This thread covers a minibinder against a response regulator from uncultured Tateyamaria sp.

Target sequence: MKVLILEDDFDLVQSWRDKFEQAGIDTVHVHGATEGLAQIQHDHVDAVIADIFIRDDSGQPLKDGGILLLGKMRTQLPREQQPKTIAVSGFMPSKYSGIDPLLTVENMGADRVMRKPFTADELVTAVLELLRPKVENG

Starting binder sequence: SRERRREGMTPEERERERERERREEEQDREFMKEAAIYWKWDLEEFEEMLAKATSERTKRIYTNMIPHMKKFIEQLERKLQ

Computed backbone of the complex, before any changes:
Amino acid sequence: MKVLILEDDFDLVQSWRDKFEQAGIDTVHVHGATEGLAQIQHDHVDAVIADIFIRDDSGQPLKDGGILLLGKMRTQLPREQQPKTIAVSGFMPSKYSGIDPLLTVENMGADRVMRKPFTADELVTAVLELLRPKVENG
Amino acid sequence: SRERRREGMTPEERERERERERREEEQDREFMKEAAIYWKWDLEEFEEMLAKATSERTKRIYTNMIPHMKKFIEQLERKLQ
């Protein structure tokens, strides 16, 4: 069982990888959607955790984030090879705007969305729940 | 028995609360501006991918995604005015 992580917060990624390793789950860390797709095409990945707001090394917004990865996976992978997806974000819906980007990403086809902060244990649990067989009729 | 109940705010406390509220609104606007940058870039990319798509599956996937992205951007721009 292998999980791909697209996230630019190195310390956060390390904390997640430690918990996945304790659960016997392999991980691969990528910094952009282009690298992420290439990794999935090279080796099987069961689930993807993708931050929808990725920054480059200088701290600037990066085009190659989780939304683009979601589109690439759904269009460039055979359906049977498509990982389950968890979109994540620390962006808080404000009482001023009432706008929540994670709800939009869920409507675009992410299998699950999770708002930071959450624990690494919660993330591992979410992945395991997504990877359990289910019967879907609507 | 001695019970104290304080209610209401001093003028100074009300002013500090207004300042916090103003800062929170400014932070919310900065977050919305940044989100608009990301989503406009992704929308532009998805529209380009749709324009180049040759398979009906790829066309259908982007055609289903793009309206959600446009709606989100419209909501942000309306709030940012």

Nothing here was tested at the bench: the structures are computed, and every effect on binding is a model's prediction.

## Trial 1: Y38V/R57L/I61H

This variant carried three substitutions. Y38, on the binder's helix 2, touched F53, I54 and P61 of the target and hydrogen-bonded to the backbone of I54. On helix 3, R57 hydrogen-bonded to the backbone of target residues R74 and L77, while I61 sat against R74 and T75.

Binding to the target under Y38V/R57L/I61H was predicted to be severely impaired, so the parent sequence stayed as it was. V38 kept only P61, L57 had no lasting contact with the target, and H61 still met R74 and T75. A likely reason is that valine is too small to replace tyrosine and leucine's side chain cannot hydrogen-bond as arginine's did, though the three effects can't be separated.

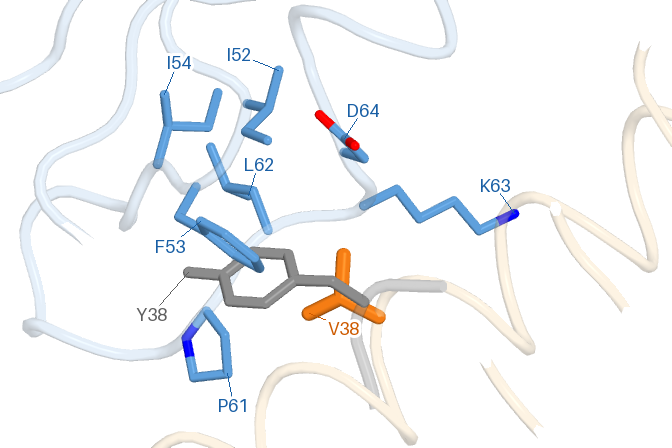
Close-up of Y38V, with the old side chain in gray, the new one in orange and target residues including F53, I54 and P61 in blue. These views use one predicted model apiece and draw its polar contacts as dashes; the discussion ignores those that don't recur across predictions.

## Trial 2: E34L

E34 is on helix 2 of the binder, where its negative charge paired with the positive charge of target R55. Leucine removes that charge and puts a greasy side chain in its place.

The E34L form of the binder was predicted to grip the target about as tightly as the parent sequence, which was kept. L34 lost the salt bridge but rested on target P61 instead. One hydrophobic contact may have made up for the lost charge pair, which would suggest the salt bridge contributes little on balance.

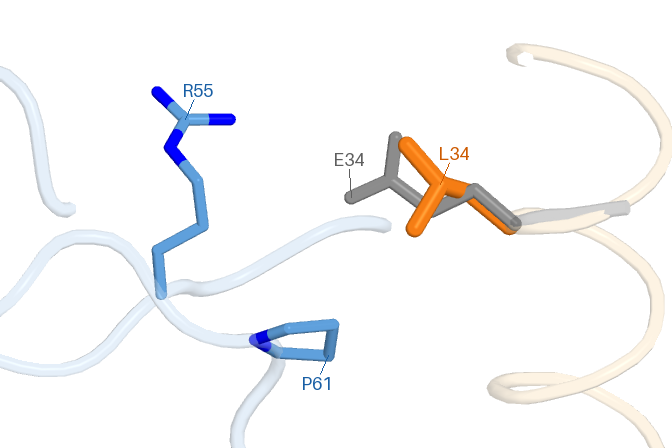
Close-up of E34L with target residues R55 and P61.

## Trial 3: F31Q

F31 is on helix 2 and touched F91, in a loop of the target. The substitution swapped an aromatic ring for a polar amide of moderate length.

The F31Q variant was scored against the parent sequence, and its predicted binding was judged better. It became the new parent. Q31 still touched F91 and also hydrogen-bonded to the backbone of target M92. The likely gain is that glutamine can satisfy a polar backbone group that phenylalanine's side chain cannot, without giving up the contact with F91.

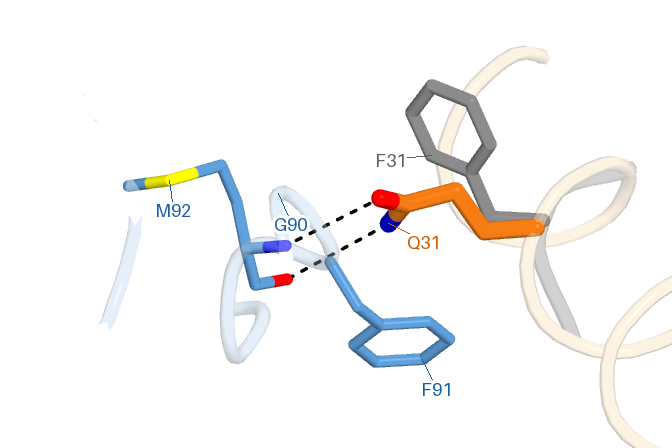
Close-up of F31Q with target residues G90, F91 and M92.

## Trial 4: E25R/W41D/Y62L

E25 and W41 are on helix 2, and Y62 is on helix 3. E25 touched target Y96, W41 covered P61, L62 and K63, and Y62 both touched and hydrogen-bonded to T75.

After E25R/W41D/Y62L, the predicted affinity for the target was about the same, and the parent sequence was retained. R25 still lay against Y96 and L62 of the binder still touched T75, but D41 reached only K63. Aspartate's charge is opposite to that of K63, which may have offset some of the lost tryptophan surface. With three changes at once, though, a gain at one site could be hiding a loss at another.

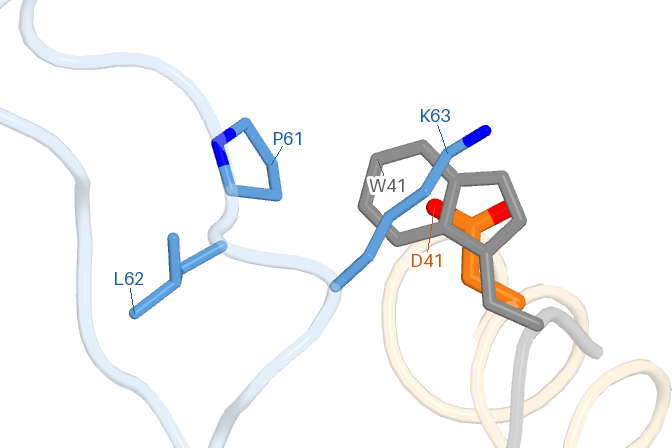
Close-up of W41D with target residues P61, L62 and K63.

## Trial 5: A35Q

A35, on helix 2, is a small residue that touched target residues F53 and F91. Glutamine is longer and polar.

Binding to the target under A35Q was predicted to be improved, and this variant became the parent. Q35 kept both phenylalanines and added P101. Elsewhere on the binder, W39 gained contact with F53, and F72 with D100. The simplest inference is size: alanine was too short to reach P101, and glutamine was not.

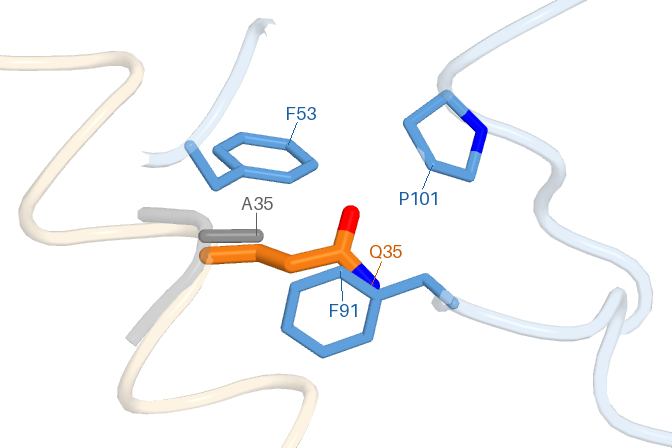
Close-up of A35Q with target residues F53, F91 and P101.

## Trial 6: E24Y

E24 is near the start of the contacting stretch of helix 2, and in the parent sequence it made only marginal contact with target Y96. Tyrosine offers a large aromatic ring in place of a charge.

The E24Y form of the binder was predicted to hold the target about equally tightly, so the parent did not change. Y24 did make a fuller contact with Y96. The contacts alone don't explain why this brought no benefit; losing glutamate's charge near the target's K95 may have cost something in return.

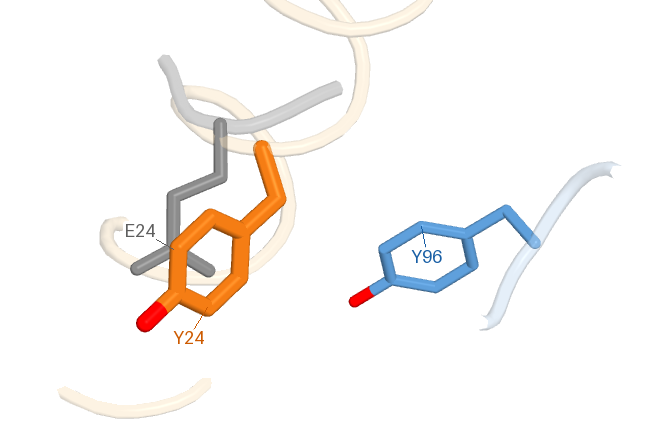
Close-up of E24Y with target residue Y96.

## Trial 7: Q31F

This substitution put phenylalanine back at position 31, now with Q35 alongside it on helix 2. Q31 touched target F91.

The Q31F variant was scored against the parent sequence, and its predicted binding was judged worse. The parent was kept. F31 still met F91, but Q35 lost its contact with P101, and D42 lost L68. This agrees with Trial 3: the aromatic ring makes the expected contact here, yet the polar side chain seems to suit the site better.

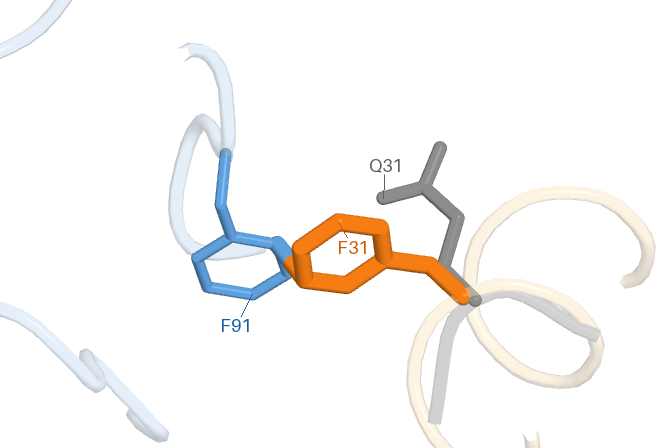
Close-up of Q31F with target residue F91.

## Trial 8: Q31K/F46L/H68F

Q31 touched target F91. F46, also on helix 2, was buried against I67, L68 and M108, and H68 on helix 3 sat on N107 and M108.

After Q31K/F46L/H68F, the predicted affinity for the target was lower, and the parent sequence stayed. K31 had only a glancing contact with F91, and L46 kept L68 alone, while F68 held both of its neighbors. Q35 also lost P101. Leucine's smaller side chain probably fills the space at position 46 less well, but the variant doesn't show which substitution did the damage.

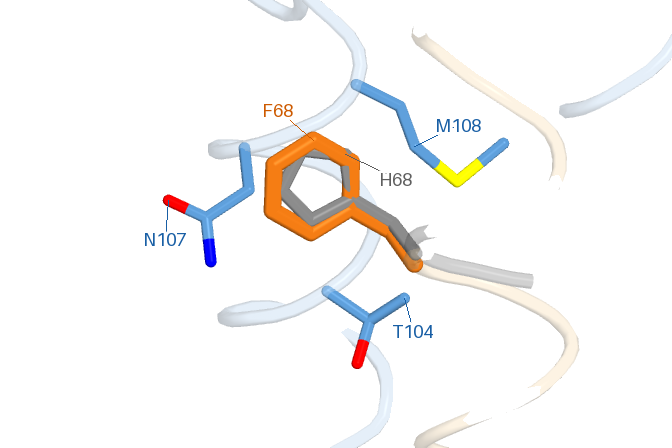
Close-up of H68F with target residues T104, N107 and M108.

## Trial 9: R60L

R60 is on helix 3 and had no stable contact with the target. Leucine removes its positive charge.

Binding to the target under R60L was predicted to be essentially preserved, and the parent was not replaced. L60 made no stable contact either. That fits a position outside the working interface, where a change of side chain has little to act on.

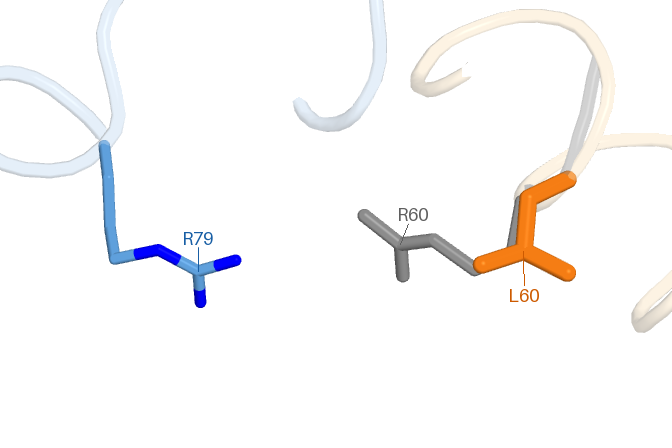
Close-up of R60L with target residue R79.

## Trial 10: F46Y

F46 touched target residues I67, L68 and M108. Tyrosine keeps the aromatic ring and adds a hydroxyl group.

The F46Y form of the binder was predicted to grip the target about as tightly, leaving the parent in place. Y46 kept all three contacts, added G71, and hydrogen-bonded to the backbone of I67 and G71. On helix 3, however, M65 lost G71 and R74. The new polar contacts may have been paid for by that loss and by the cost of placing a hydroxyl in a greasy setting.

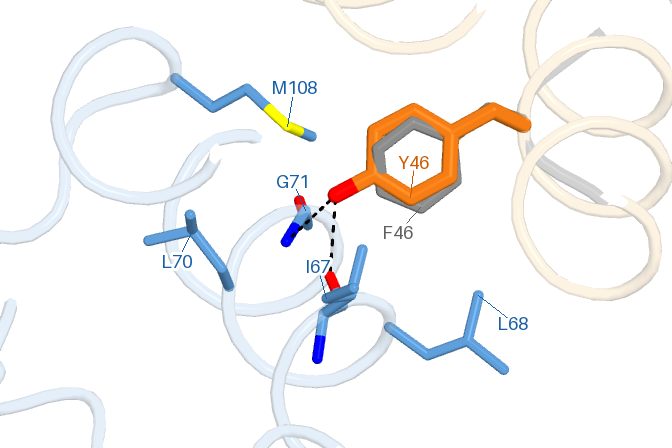
Close-up of F46Y with target residues I67, L68, L70, G71 and M108.

## Trial 11: Q35Y/Y38F/F72Y

Q35 touched target residues F53, F91 and P101. Y38 met F53, I54 and P61 and hydrogen-bonded to the backbone of I54. F72, on helix 3, touched I99, D100, P101 and T104.

The Q35Y/Y38F/F72Y variant was scored against the parent sequence, and its predicted binding was judged worse. The parent remained. Y35 and F38 kept their neighbors, though F38 lost the hydrogen bond, and Y72 kept only I99 and P101. The poorer fit at position 72 is a plausible contributor, but so is the bulk of Y35.

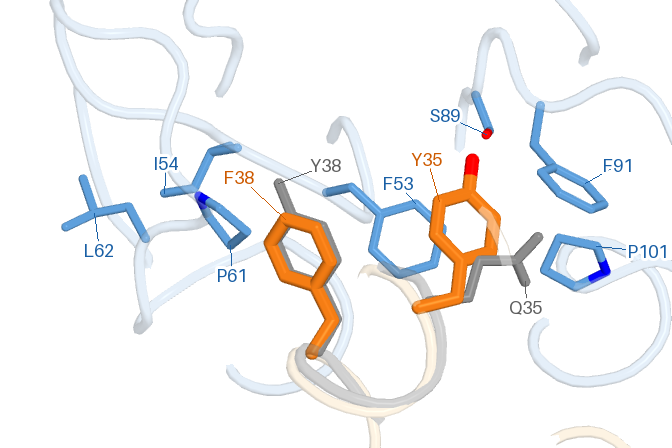
Close-up of Q35Y and Y38F with target residues including F53, I54, P61, F91 and P101.

## Trial 12: Q35P

Here Q35, with its contacts to target F53, F91 and P101, was replaced by proline in the middle of helix 2.

After Q35P, the predicted affinity for the target was far lower, and the parent sequence was kept. P35 still touched F53 and F91 but not P101. M32 gained F91, while D42, M65 and F72 each lost a contact. Proline is a poor fit inside a helix because it lacks the backbone hydrogen that helices use, so the probable harm is to the helix itself and not just to one side chain.

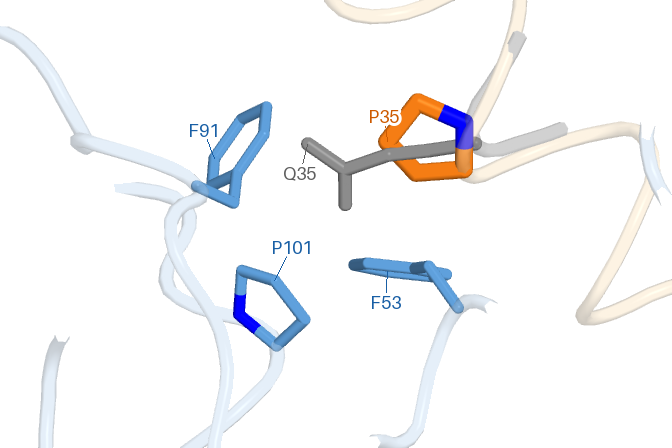
Close-up of Q35P with target residues F53, F91 and P101.

## Trial 13: W41M/Y62L/F72H

W41 lay across target residues P61, L62 and K63. Y62 touched and hydrogen-bonded to T75, and F72 contacted I99, D100, P101 and T104.

Binding to the target under W41M/Y62L/F72H was predicted to be improved, and this variant became the parent. M41 kept all three of tryptophan's contacts, and L62 of the binder kept T75 without the hydrogen bond. H72 lost D100 but hydrogen-bonded to T104. Nearby, E45 formed a salt bridge with K63. Histidine's ability to pair with threonine may have helped, though the gain belongs to the set and can't be assigned to one member.

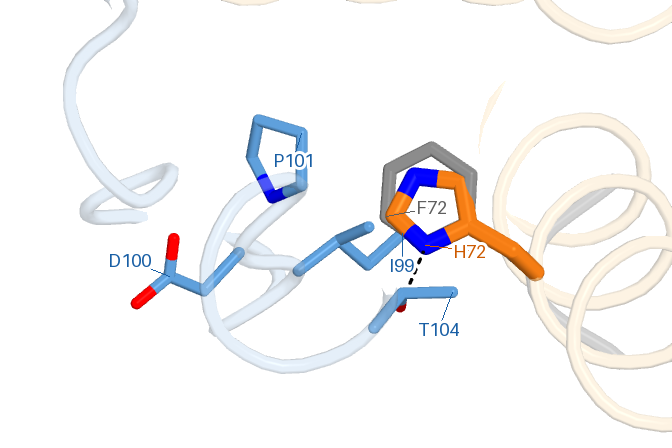
Close-up of F72H with target residues I99, D100, P101 and T104.

## Trial 14: W39F

W39, on helix 2, touched target residues F53, I67, P101, T104, V105 and M108. Phenylalanine is also aromatic, but smaller.

The W39F form of the binder was predicted to grip the target about as tightly, and the parent was retained. F39 kept F53, I67, P101 and T104 but lost V105 and M108. The remaining aromatic surface appears to be enough, with tryptophan's extra size adding little.

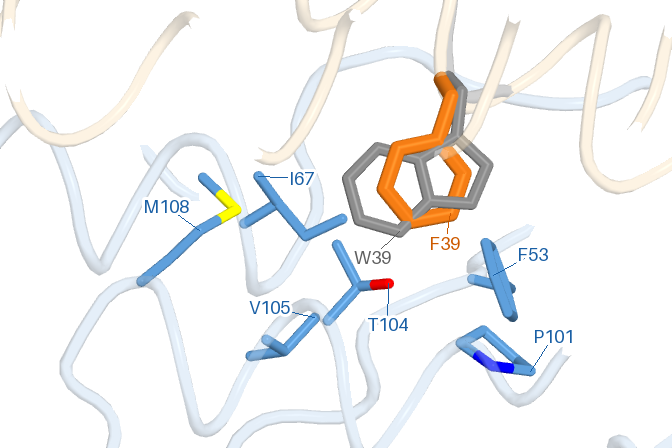
Close-up of W39F with target residues F53, I67, P101, T104, V105 and M108.

## Trial 15: F46W/I61V/Q75V

F46 touched target residues I67, L68, G71 and M108. On helix 3, I61 met R74 and T75, and Q75 met I99.

The F46W/I61V/Q75V variant was scored against the parent sequence, and its predicted binding was judged worse, so the parent stayed. W46 lost L68, V61 lost R74, and V75 kept I99. Binder L76 lost I99, although D28 gained a hydrogen bond to the backbone of K95. Tryptophan may be too large for the site at position 46, but the other two substitutions could share the blame.

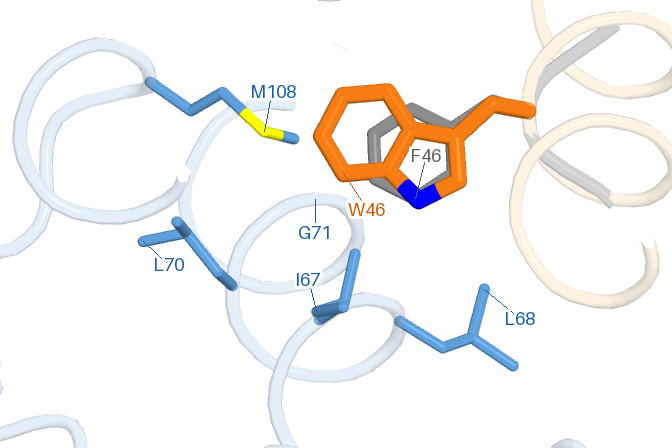
Close-up of F46W with target residues I67, L68, L70, G71 and M108.

## Trial 16: Q35I/T58N/L76R

Q35 touched target residues F53, F91 and P101. T58, on helix 3, touched T75, and L76, further along the same helix, touched I99.

After Q35I/T58N/L76R, the predicted affinity for the target was far lower, and the parent did not change. I35 kept all three contacts, N58 added a hydrogen bond to the backbone of T75, and R76 hydrogen-bonded to the backbone of S97 and I99. Against that, E24 lost its salt bridge with K95, D28 lost a contact with S94, and W39 lost F53. The direct contacts don't account for so large a drop; swapping greasy L76 for a charged residue is one suspect.

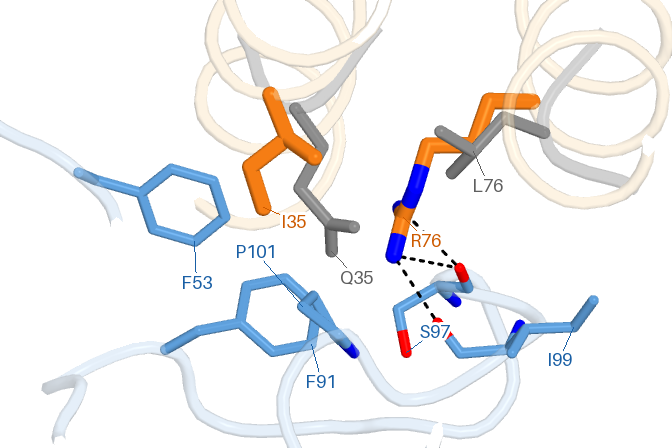
Close-up of Q35I and L76R with target residues F53, F91, S97, I99 and P101.

## Trial 17: E25R/Y38F/W39F

E25 touched target Y96. Y38 met F53, I54 and P61 and hydrogen-bonded to the backbone of I54, and W39 covered F53, I67, P101, T104, V105 and M108.

Binding to the target under E25R/Y38F/W39F was predicted to be largely preserved, and the parent sequence was kept. R25 held Y96. F38 lost the hydrogen bond but added R55, and F39 again gave up V105 and M108. Q35 lost F53. Keeping an aromatic ring at both 38 and 39 seems to have been sufficient.

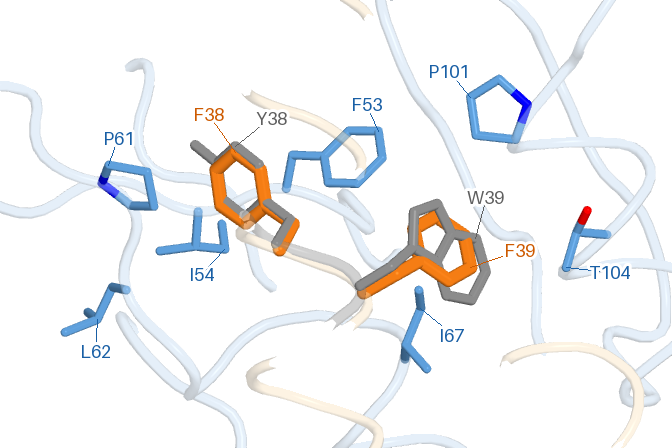
Close-up of Y38F and W39F with target residues F53, I54, P61, L62, I67, P101 and T104.

The best design overall was therefore the parent left by Trial 13, carrying F31Q, A35Q, W41M, Y62L and F72H. Its binding was predicted to be far better than that of the starting sequence.

Final binder sequence: SRERRREGMTPEERERERERERREEEQDREQMKEQAIYWKMDLEEFEEMLAKATSERTKRILTNMIPHMKKHIEQLERKLQ

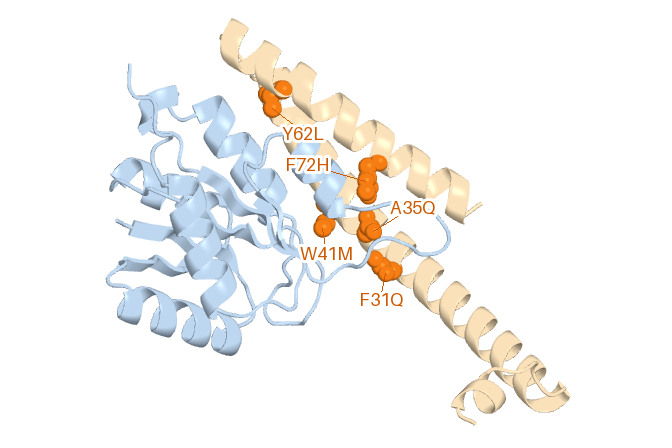
The whole final complex, with the target in pale blue, the binder in pale orange and the side chains that differ from the start as orange spheres.

## What this target wants from a binder

The predictions favor a helix 2 with a greasy, aromatic core and polar residues beside it. Binder positions 38, 39 and 46 carry much of that core, against target residues F53, I54, P61, I67, L68 and M108. Phenylalanine looked adequate at 38 and 39, and either phenylalanine or tyrosine at 46. Valine at 38, and leucine or tryptophan at 46, appeared only in variants predicted to be weaker, always with other changes present.

Positions 31 and 35 have the clearest evidence, because single substitutions tested them. Both favored glutamine, which is long enough to reach the target around F91 and P101 and is also polar. Proline at 35 is the one to avoid most firmly. Tyrosine and isoleucine there also went with losses, but never alone.

On helix 3, histidine at 72, near T104, came with a gain and tyrosine with a loss, each in a group. Leucine at 62 was tolerated in one group and part of the gain in another. It seems prudent to keep R57, I61 and L76, since the variants that changed them were all predicted to be weaker, though none was tested alone.

Charge at the edges mattered less than it might appear: losing the E34 salt bridge, or reversing the charge at 25 within a group, left predicted binding about level. Filling a contact is not enough by itself, as positions 24 and 31 both showed. The predictions reward side chains that match their surroundings in size and polarity while leaving neighboring contacts intact.